A tyrosine sits on a strand of the target, 2-pyrone-4,6-dicarboxylate hydrolase from Pseudomonadota, where it meets both the third strand and the acidic tail of a 64-residue minibinder. All structures and binding outcomes here are computed, and none has been measured.

Target sequence: MSTTFEKTPGWLDWYQGPTKPSLTLPVGAVDAHCHVFGPGDEFPYAPERKYTPCDASKDQLFALRDHLGFARNVIVQATCHGKDNRALVDALIASNGKARGVATVGVNITTEEIQALHDAGVRGVRFNFVKRLVDFMPKADLEAIAAKIAPFGWHIVIYFEAPDLPESYCQIWCMAFRPLSLLIARLPACHL

Starting binder: EYVATDVLVFYFRGRLLRRRRFVRPRRPGVEYRESIRIHIFPRLGRIVVTIIPFPADDKHDDDD

Folding the sequences together gives this model.
């Protein structure tokens, strides 16, 4: 083992023995937002990360999926892995088509790299604006990434918390998506 | 008192197609934050907005 990771103090462990829910989910129900974390000895956490989670393997995720009665997952790249999507890709392949992925990529991603992620089951990218999780990325880089993934038909996930919603971040997407500008004006936690 | 998760679906032209609201009891004395996720589906011409309140004292995965 080349690297050992310690969970950030006060962060949750993997929840043991979850109760079987009384609700039966509809056939084909999807867990539309979940993560894998490491395990760190197999998929090291990124040096630039702002937290270290407990390890949460693909096998733990799939066991939870089955326990809760979900048929599929959408697995989103966690910020603690940065742009290293290997844990995500490994989980997508192991799912045998039951999972799709949302990756985090850099501006210099090549079409060949996008195609490889697509073949593994990635169908979108996430732009994270939560300041305590990520460093600033220039608007031009976000626009360039969006242009590169557009031919693949990938979707875009934008994640933020209400206090982190500076007007300038909203303007990037409002120009292309009028419903977003109308919605942002209605967000309750960003207003006085 | 209650807190609510909202799921809003829009077409690109701004028309609200669907709204789902899920309420649950608020934990007394606990500050809540709001997590906002926006999914933009260009091929489908849809935008899905999810607004999730969560207790600020929970140290669960911040990538939610």
């Amino acid at each position: 083992m080349s690297t050992t990771f310690e969970k950030t103090p006060g962060w949750l462990d993997w929840y043991q023995g979850p109760t079987k829910p009384s609700l039966t989910l509809p056939v084909g129900a999807v867990d539309a937002h979940c993560h894998v974390f490491g395990p760190g000895d197999e998929f090291p956490y990124a040096p630039e990360r702002k937290y270290t989670p407990c390890d949460a393997s693909k096998d733990q995720l799939f066991a939870l999926r089955d326990h809760l009665g979900f048929a599929r997952n959408v697995i989103v790249q966690a910020t603690c892995h940065g742009k290293d999507n290997r844990a995500l890709v490994d989980a997508l392949i192991a799912s045998n088509g039951k999972a799709r992925g949302v990756a985090t990529v850099g501006v210099n991603i090549t079409t060949e790299e996008i195609q490889a992620l697509h073949d593994a089951g990635v169908r979108g990218v996430r732009f994270n604006f939560v300041k305590r999780l990520v460093d600033f990325m220039p608007k031009a880089d976000l626009e360039a990434i969006a242009a590169k993934i557009a031919p693949f038909g990938w979707h875009i996930v934008i994640y933020f918390e209400a206090p982190d919603l500076p007007e300038s971040y909203c303007q990037i997407w409002c120009m292309a998506f009028r419903p977003l500008s109308l919605l942002i004006a209605r967000l309750p936690a960003c207003h006085l | 008192e209650y807190v609510a998760t909202d799921v809003l679906v829009f077409y690109f032209r701004g028309r609200l197609l669907r709204r789902r609201r899920f309420v649950r009891p608020r934990r007394p004395g606990v500050e809540y934050r709001e997590s906002i996720r926006i999914h933009i589906f260009p091929r489908l011409g849809r935008i899905v907005v999810t607004i999730i309140p969560f207790p600020a004292d929970d140290k669960h995965d911040d990538d939610d």

The binder's third strand pairs with the target strand bearing that tyrosine, Tyr159. Its fourth strand lies against helical target leucines, and its tail reaches target His35 and Arg126. Each candidate mutates the working design, the best binder so far.

The first candidate changes isoleucine 36 to threonine, isoleucine 38 to valine and phenylalanine 41 to proline. Both isoleucines touch target Phe160, and the phenylalanine meets target His155. Predicted binding is greatly reduced, with no reliable pose. Poorer hydrophobic packing and a strand-distorting proline could both contribute.

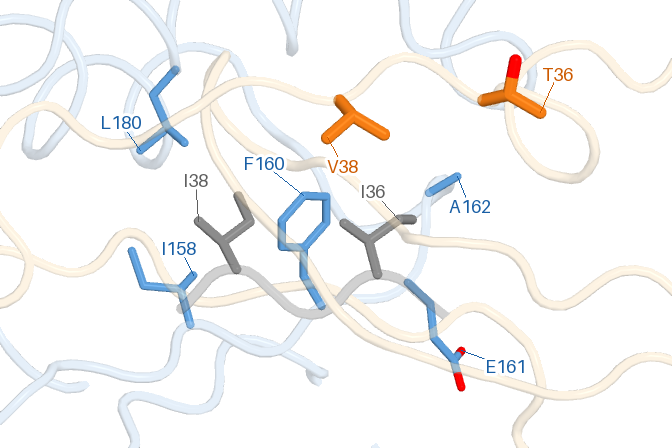
Isoleucine 36 to threonine and isoleucine 38 to valine, overlaid on the earlier pose near target Phe160, with old side chains gray, new ones orange and target residues blue. Each close-up shows one of several predicted models, with close polar atoms joined by dashes; only those that persist from model to model count as bonds in the text.

Arginine 13 to leucine alters a loop residue that grazes target Arg178 and Pro179. Predicted binding is reduced. The binder cannot be placed confidently, which such marginal contacts do not explain.

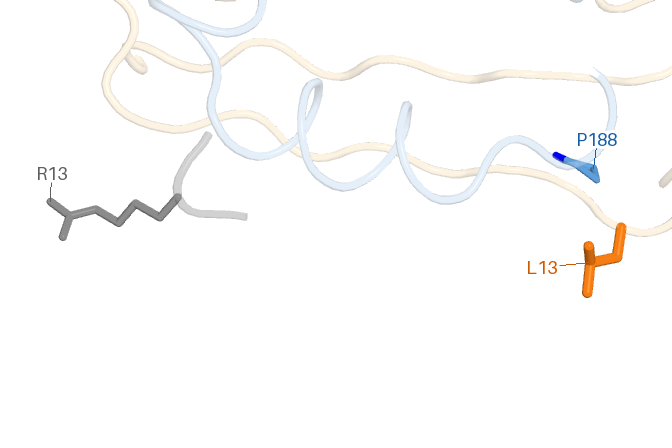
Arginine 13 to leucine, overlaid on the earlier pose near target Pro188.

In the tail, aspartate 61 to proline replaces a residue resting on target Phe37. Predicted binding is greatly improved, and this becomes the working design. The proline touches target Trp11, Phe37 and Pro53, and the pose shifts, with binder Asp64 taking over from Asp63 a backbone hydrogen bond to target His35. A nonpolar ring probably suits this aromatic patch better than a charge, and may stiffen the tail.

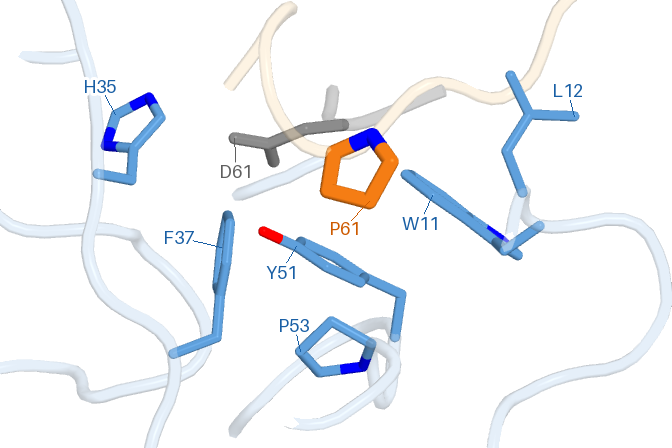
Aspartate 61 to proline beside target Trp11, Phe37 and Pro53.

Serine 35 to methionine lengthens a third-strand side chain lying against target Tyr159. Predicted binding is improved, so the mutation is kept. Methionine also reaches target Val130 and Glu161, plausibly covering surface that serine leaves open.

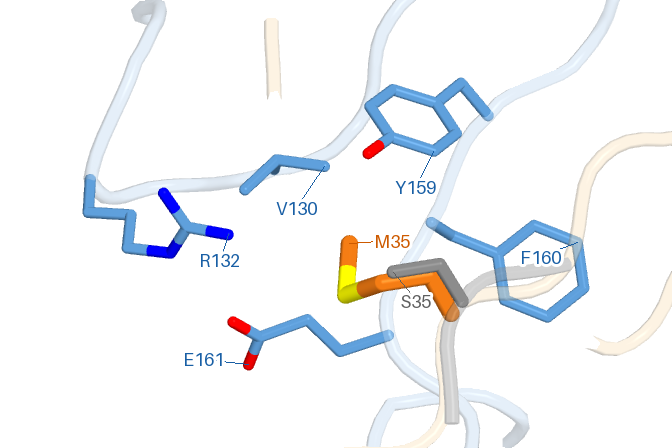
Serine 35 to methionine among target Val130, Tyr159 and Glu161.

Phenylalanine 12 to methionine changes a loop contact with target Pro179. With predicted binding essentially unchanged, phenylalanine stays. Methionine only brushes target Phe177 and Pro179, but binder Phe10 now meets that proline, perhaps compensating.

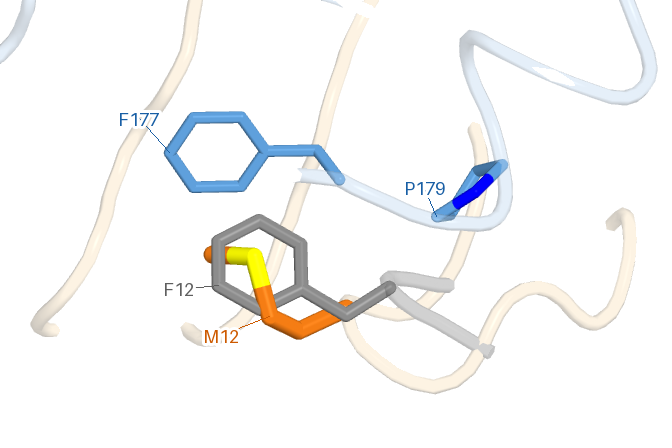
Phenylalanine 12 to methionine near target Phe177 and Pro179.

The next candidate combines arginine 15 to methionine, phenylalanine 41 to arginine and aspartate 63 to leucine. On the target, the original residues respectively graze Arg186, touch His155 and make a backbone hydrogen bond to Tyr159. Together the mutations reduce predicted binding. The latter two contacts survive, but Met15 has no steady partner and binder Ile47 loses target Leu183. No single cause can be separated out.

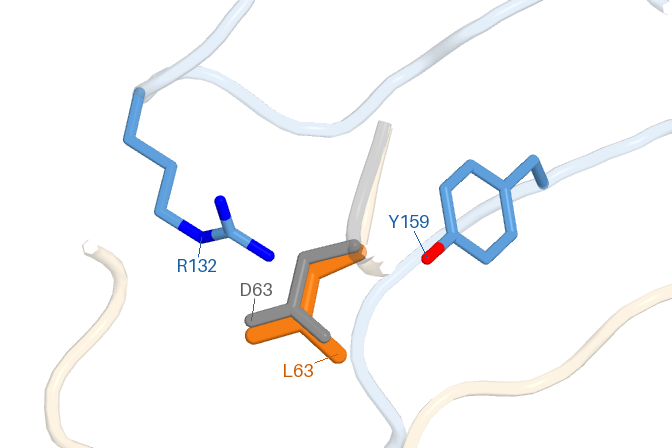
Aspartate 63 to leucine beside target Arg132 and Tyr159.

Glycine 14 to isoleucine, glutamate 34 to isoleucine and valine 49 to asparagine come together. The glycine and glutamate backbones bond to target Arg186 and Ala162 respectively, while the valine touches target Leu187. Predicted binding is sharply reduced, and no dependable pose emerges. Crowding at the loop glycine or an amide among leucines might be responsible, but neither is tested alone.

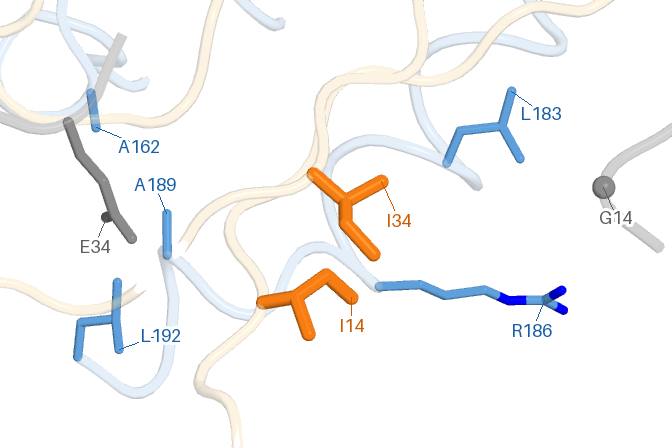
Glutamate 34 to isoleucine and glycine 14 to isoleucine, overlaid on the earlier pose near target Ala162 and Arg186.

Another candidate carries tyrosine 11 to asparagine, phenylalanine 54 to arginine and aspartate 58 to serine. The phenylalanine skims target Tyr159, and the other two lack steady contacts. Predicted binding is improved, and all three join the working design. Arg54 hydrogen-bonds to target Tyr159, the Ser58 backbone bonds to target Arg132, and Asn11 grazes target Pro179. The new hydrogen bonds may explain the gain, though credit belongs to the set.

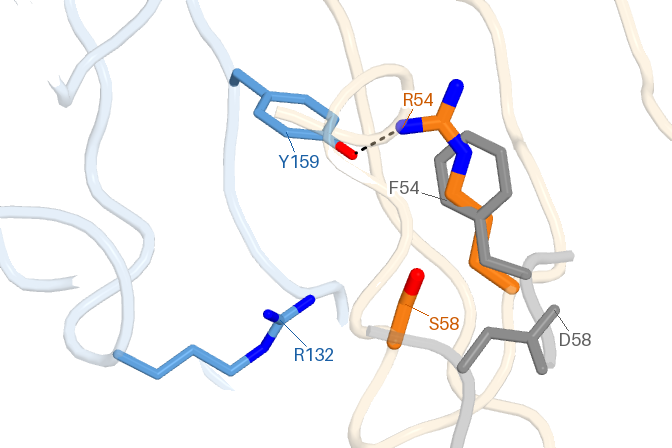
Aspartate 58 to serine and phenylalanine 54 to arginine with target Arg132 and Tyr159.

Isoleucine 38 to asparagine changes a residue that pairs with the backbone of target Ile158 and nestles against target Phe160 and Leu180. The result is greatly reduced predicted binding, without a trustworthy pose. Burying an amide in this oily patch probably costs hydrogen bonds to water that the target cannot replace.

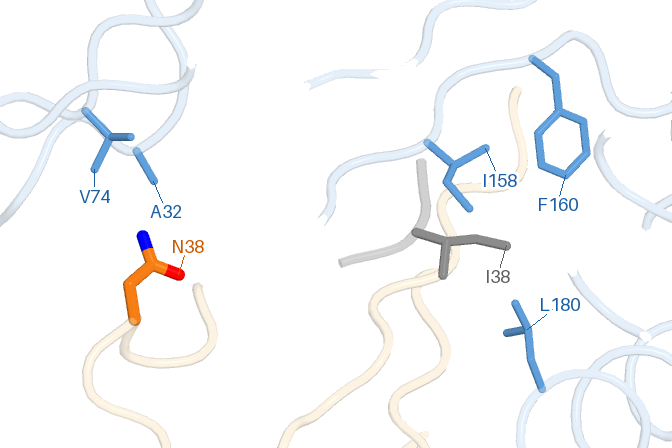
Isoleucine 38 to asparagine, overlaid on the earlier pose near target Ile158, Phe160 and Leu180.

Lysine 59 to arginine swaps a tail residue that touches target Gly10 and Trp11 and bonds to the backbone of target Leu12. Predicted binding is about the same, so lysine remains. Arginine makes those same contacts, suggesting that either long, positive side chain serves.

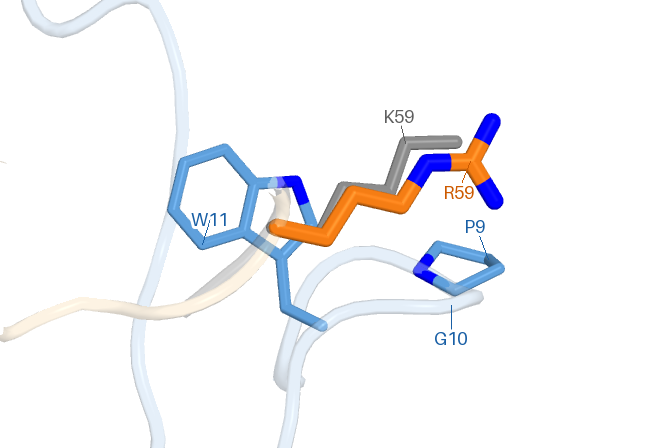
Lysine 59 to arginine beside target Gly10 and Trp11.

On the fourth strand, valine 49 to serine alters the contact with target Leu187. This leaves predicted binding essentially unchanged, and valine is retained. Serine meets target Leu183 instead, so a small polar group appears tolerable here.

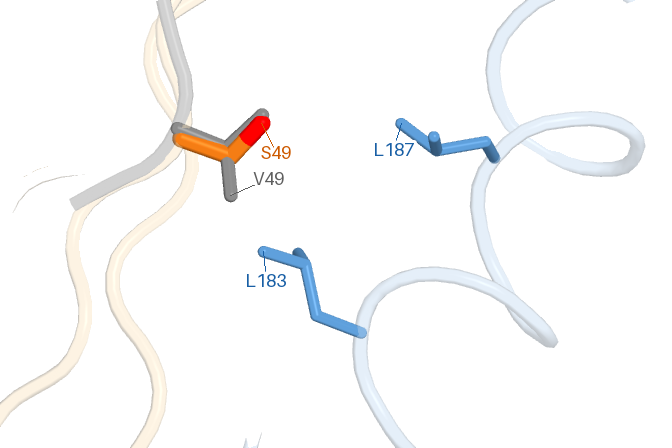
Valine 49 to serine near target Leu183 and Leu187.

Glutamate 34 to leucine replaces a residue that pairs with target Ala162 and touches target Cys190. Predicted binding holds roughly steady, and glutamate stays. Leucine loses the cysteine contact but keeps the backbone bond, probably this position's main contribution.

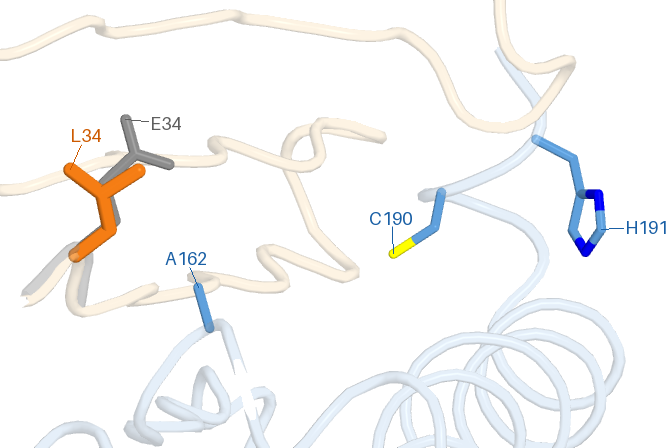
Glutamate 34 to leucine near target Ala162 and Cys190.

Alanine 56 to lysine, serine 58 to alanine and aspartate 64 to valine all fall in the tail. The alanine grazes target Arg132, and the serine backbone bonds to it. The aspartate forms a salt bridge with target Arg126 and hydrogen bonds with target Tyr51 and Thr79. Predicted binding is reduced. Positions 56 and 58 lose contact, while Val64 bonds through its backbone but lacks the salt bridge. Losing that charge pair is a plausible cause, though the other mutations may share the blame.

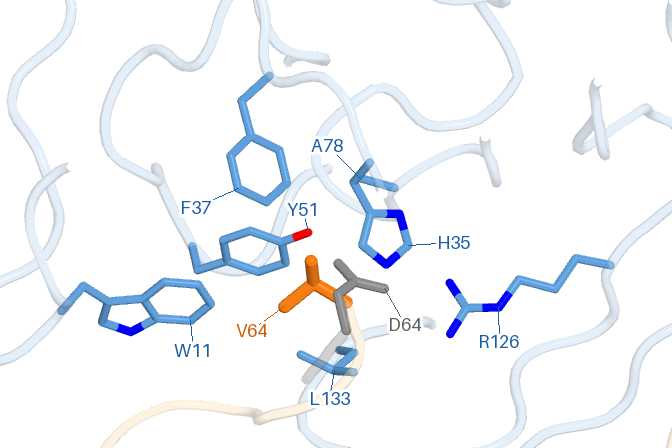
Aspartate 64 to valine among target His35, Tyr51 and Arg126.

Phenylalanine 10 to arginine changes a first-strand residue leaning on target Leu183. Predicted binding is effectively unchanged, and the mutation is set aside. Arginine only skims target Leu183 and Arg186, suggesting that the ring's contact matters little.

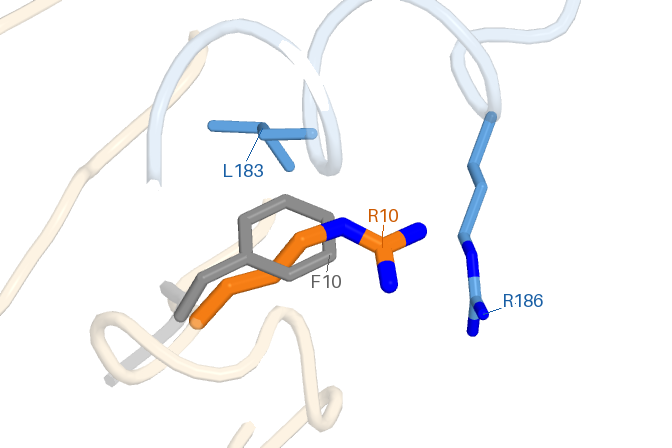
Phenylalanine 10 to arginine near target Leu183 and Arg186.

Methionine 35 to leucine reshapes the side chain spanning target Val130, Tyr159 and Glu161. Here predicted binding is reduced. Leucine keeps only the tyrosine contact, and binder Arg54 loses its hydrogen bond to that tyrosine. Since serine also falls short, reach seems to matter more than hydrophobicity alone.

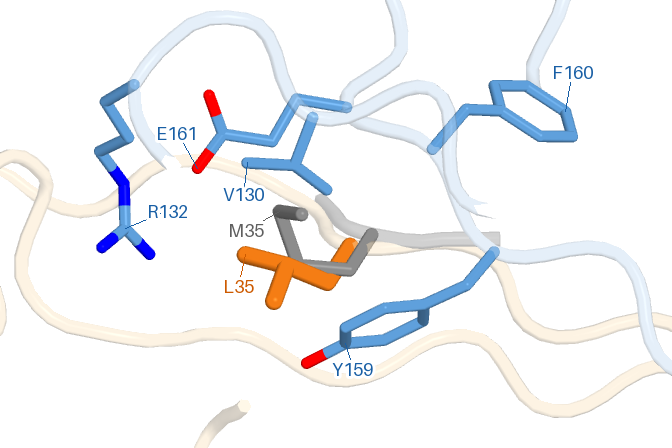
Methionine 35 to leucine among target Val130, Tyr159 and Glu161.

Phenylalanine 41 to serine removes the ring lying against target His155. Predicted binding is about unchanged, and the working design stands. Serine scarcely reaches the histidine, so the ring seems dispensable. The earlier losses involving proline or arginine here may reflect those particular residues or their companion mutations.

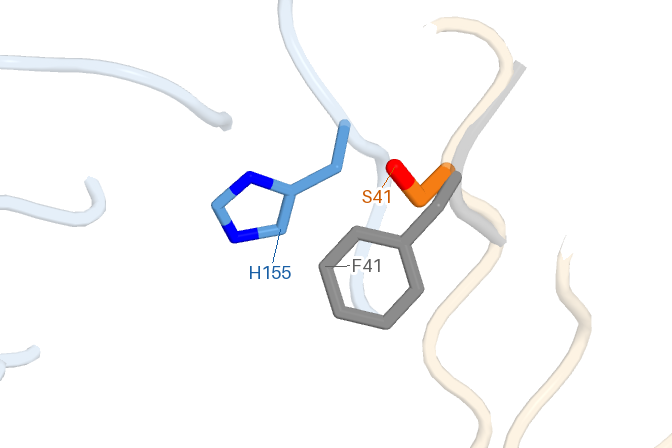
Phenylalanine 41 to serine beside target His155.

The best design carries tyrosine 11 to asparagine, serine 35 to methionine, phenylalanine 54 to arginine, aspartate 58 to serine and aspartate 61 to proline. Its modelled interface is confident, and its predicted binding is greatly improved over the start.

Final binder: EYVATDVLVFNFRGRLLRRRRFVRPRRPGVEYREMIRIHIFPRLGRIVVTIIPRPADSKHPDDD

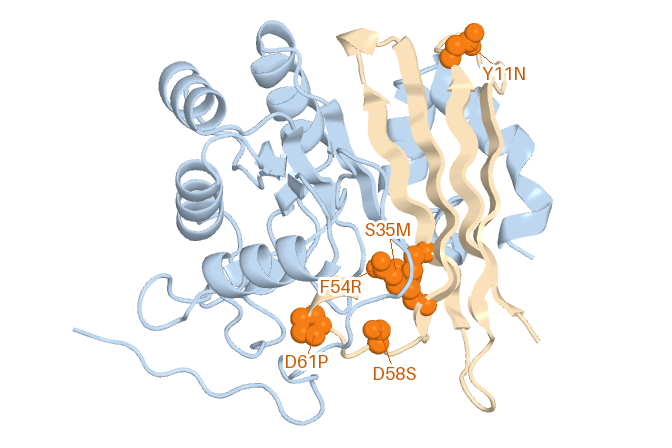
The whole final complex, with the target pale blue, the binder pale orange and side chains that differ from the start as orange spheres.

For this target, the predictions favor a binder strand paired through the backbones of positions 34, 36, 38 and 40. Isoleucines at the latter three face the hydrophobic surface around target Phe160, Phe177 and Leu180, with the clearest evidence at 38. Binder position 35 does best with long, flexible methionine, and 61 with proline against the target's aromatic rings. Arg54, Ser58 and Asp64 supply the binder's favored polar contacts, though their support comes from combined mutations. Binder positions 10, 12, 34, 41, 49 and 59 each tolerate the single substitution tried.

The predictions argue against a polar amide at binder position 38, shorter side chains at 35 and leucine at 13. More tentatively, they discourage proline in the pairing strand, bulk at Gly14 and removal of the acidic side chain at 64.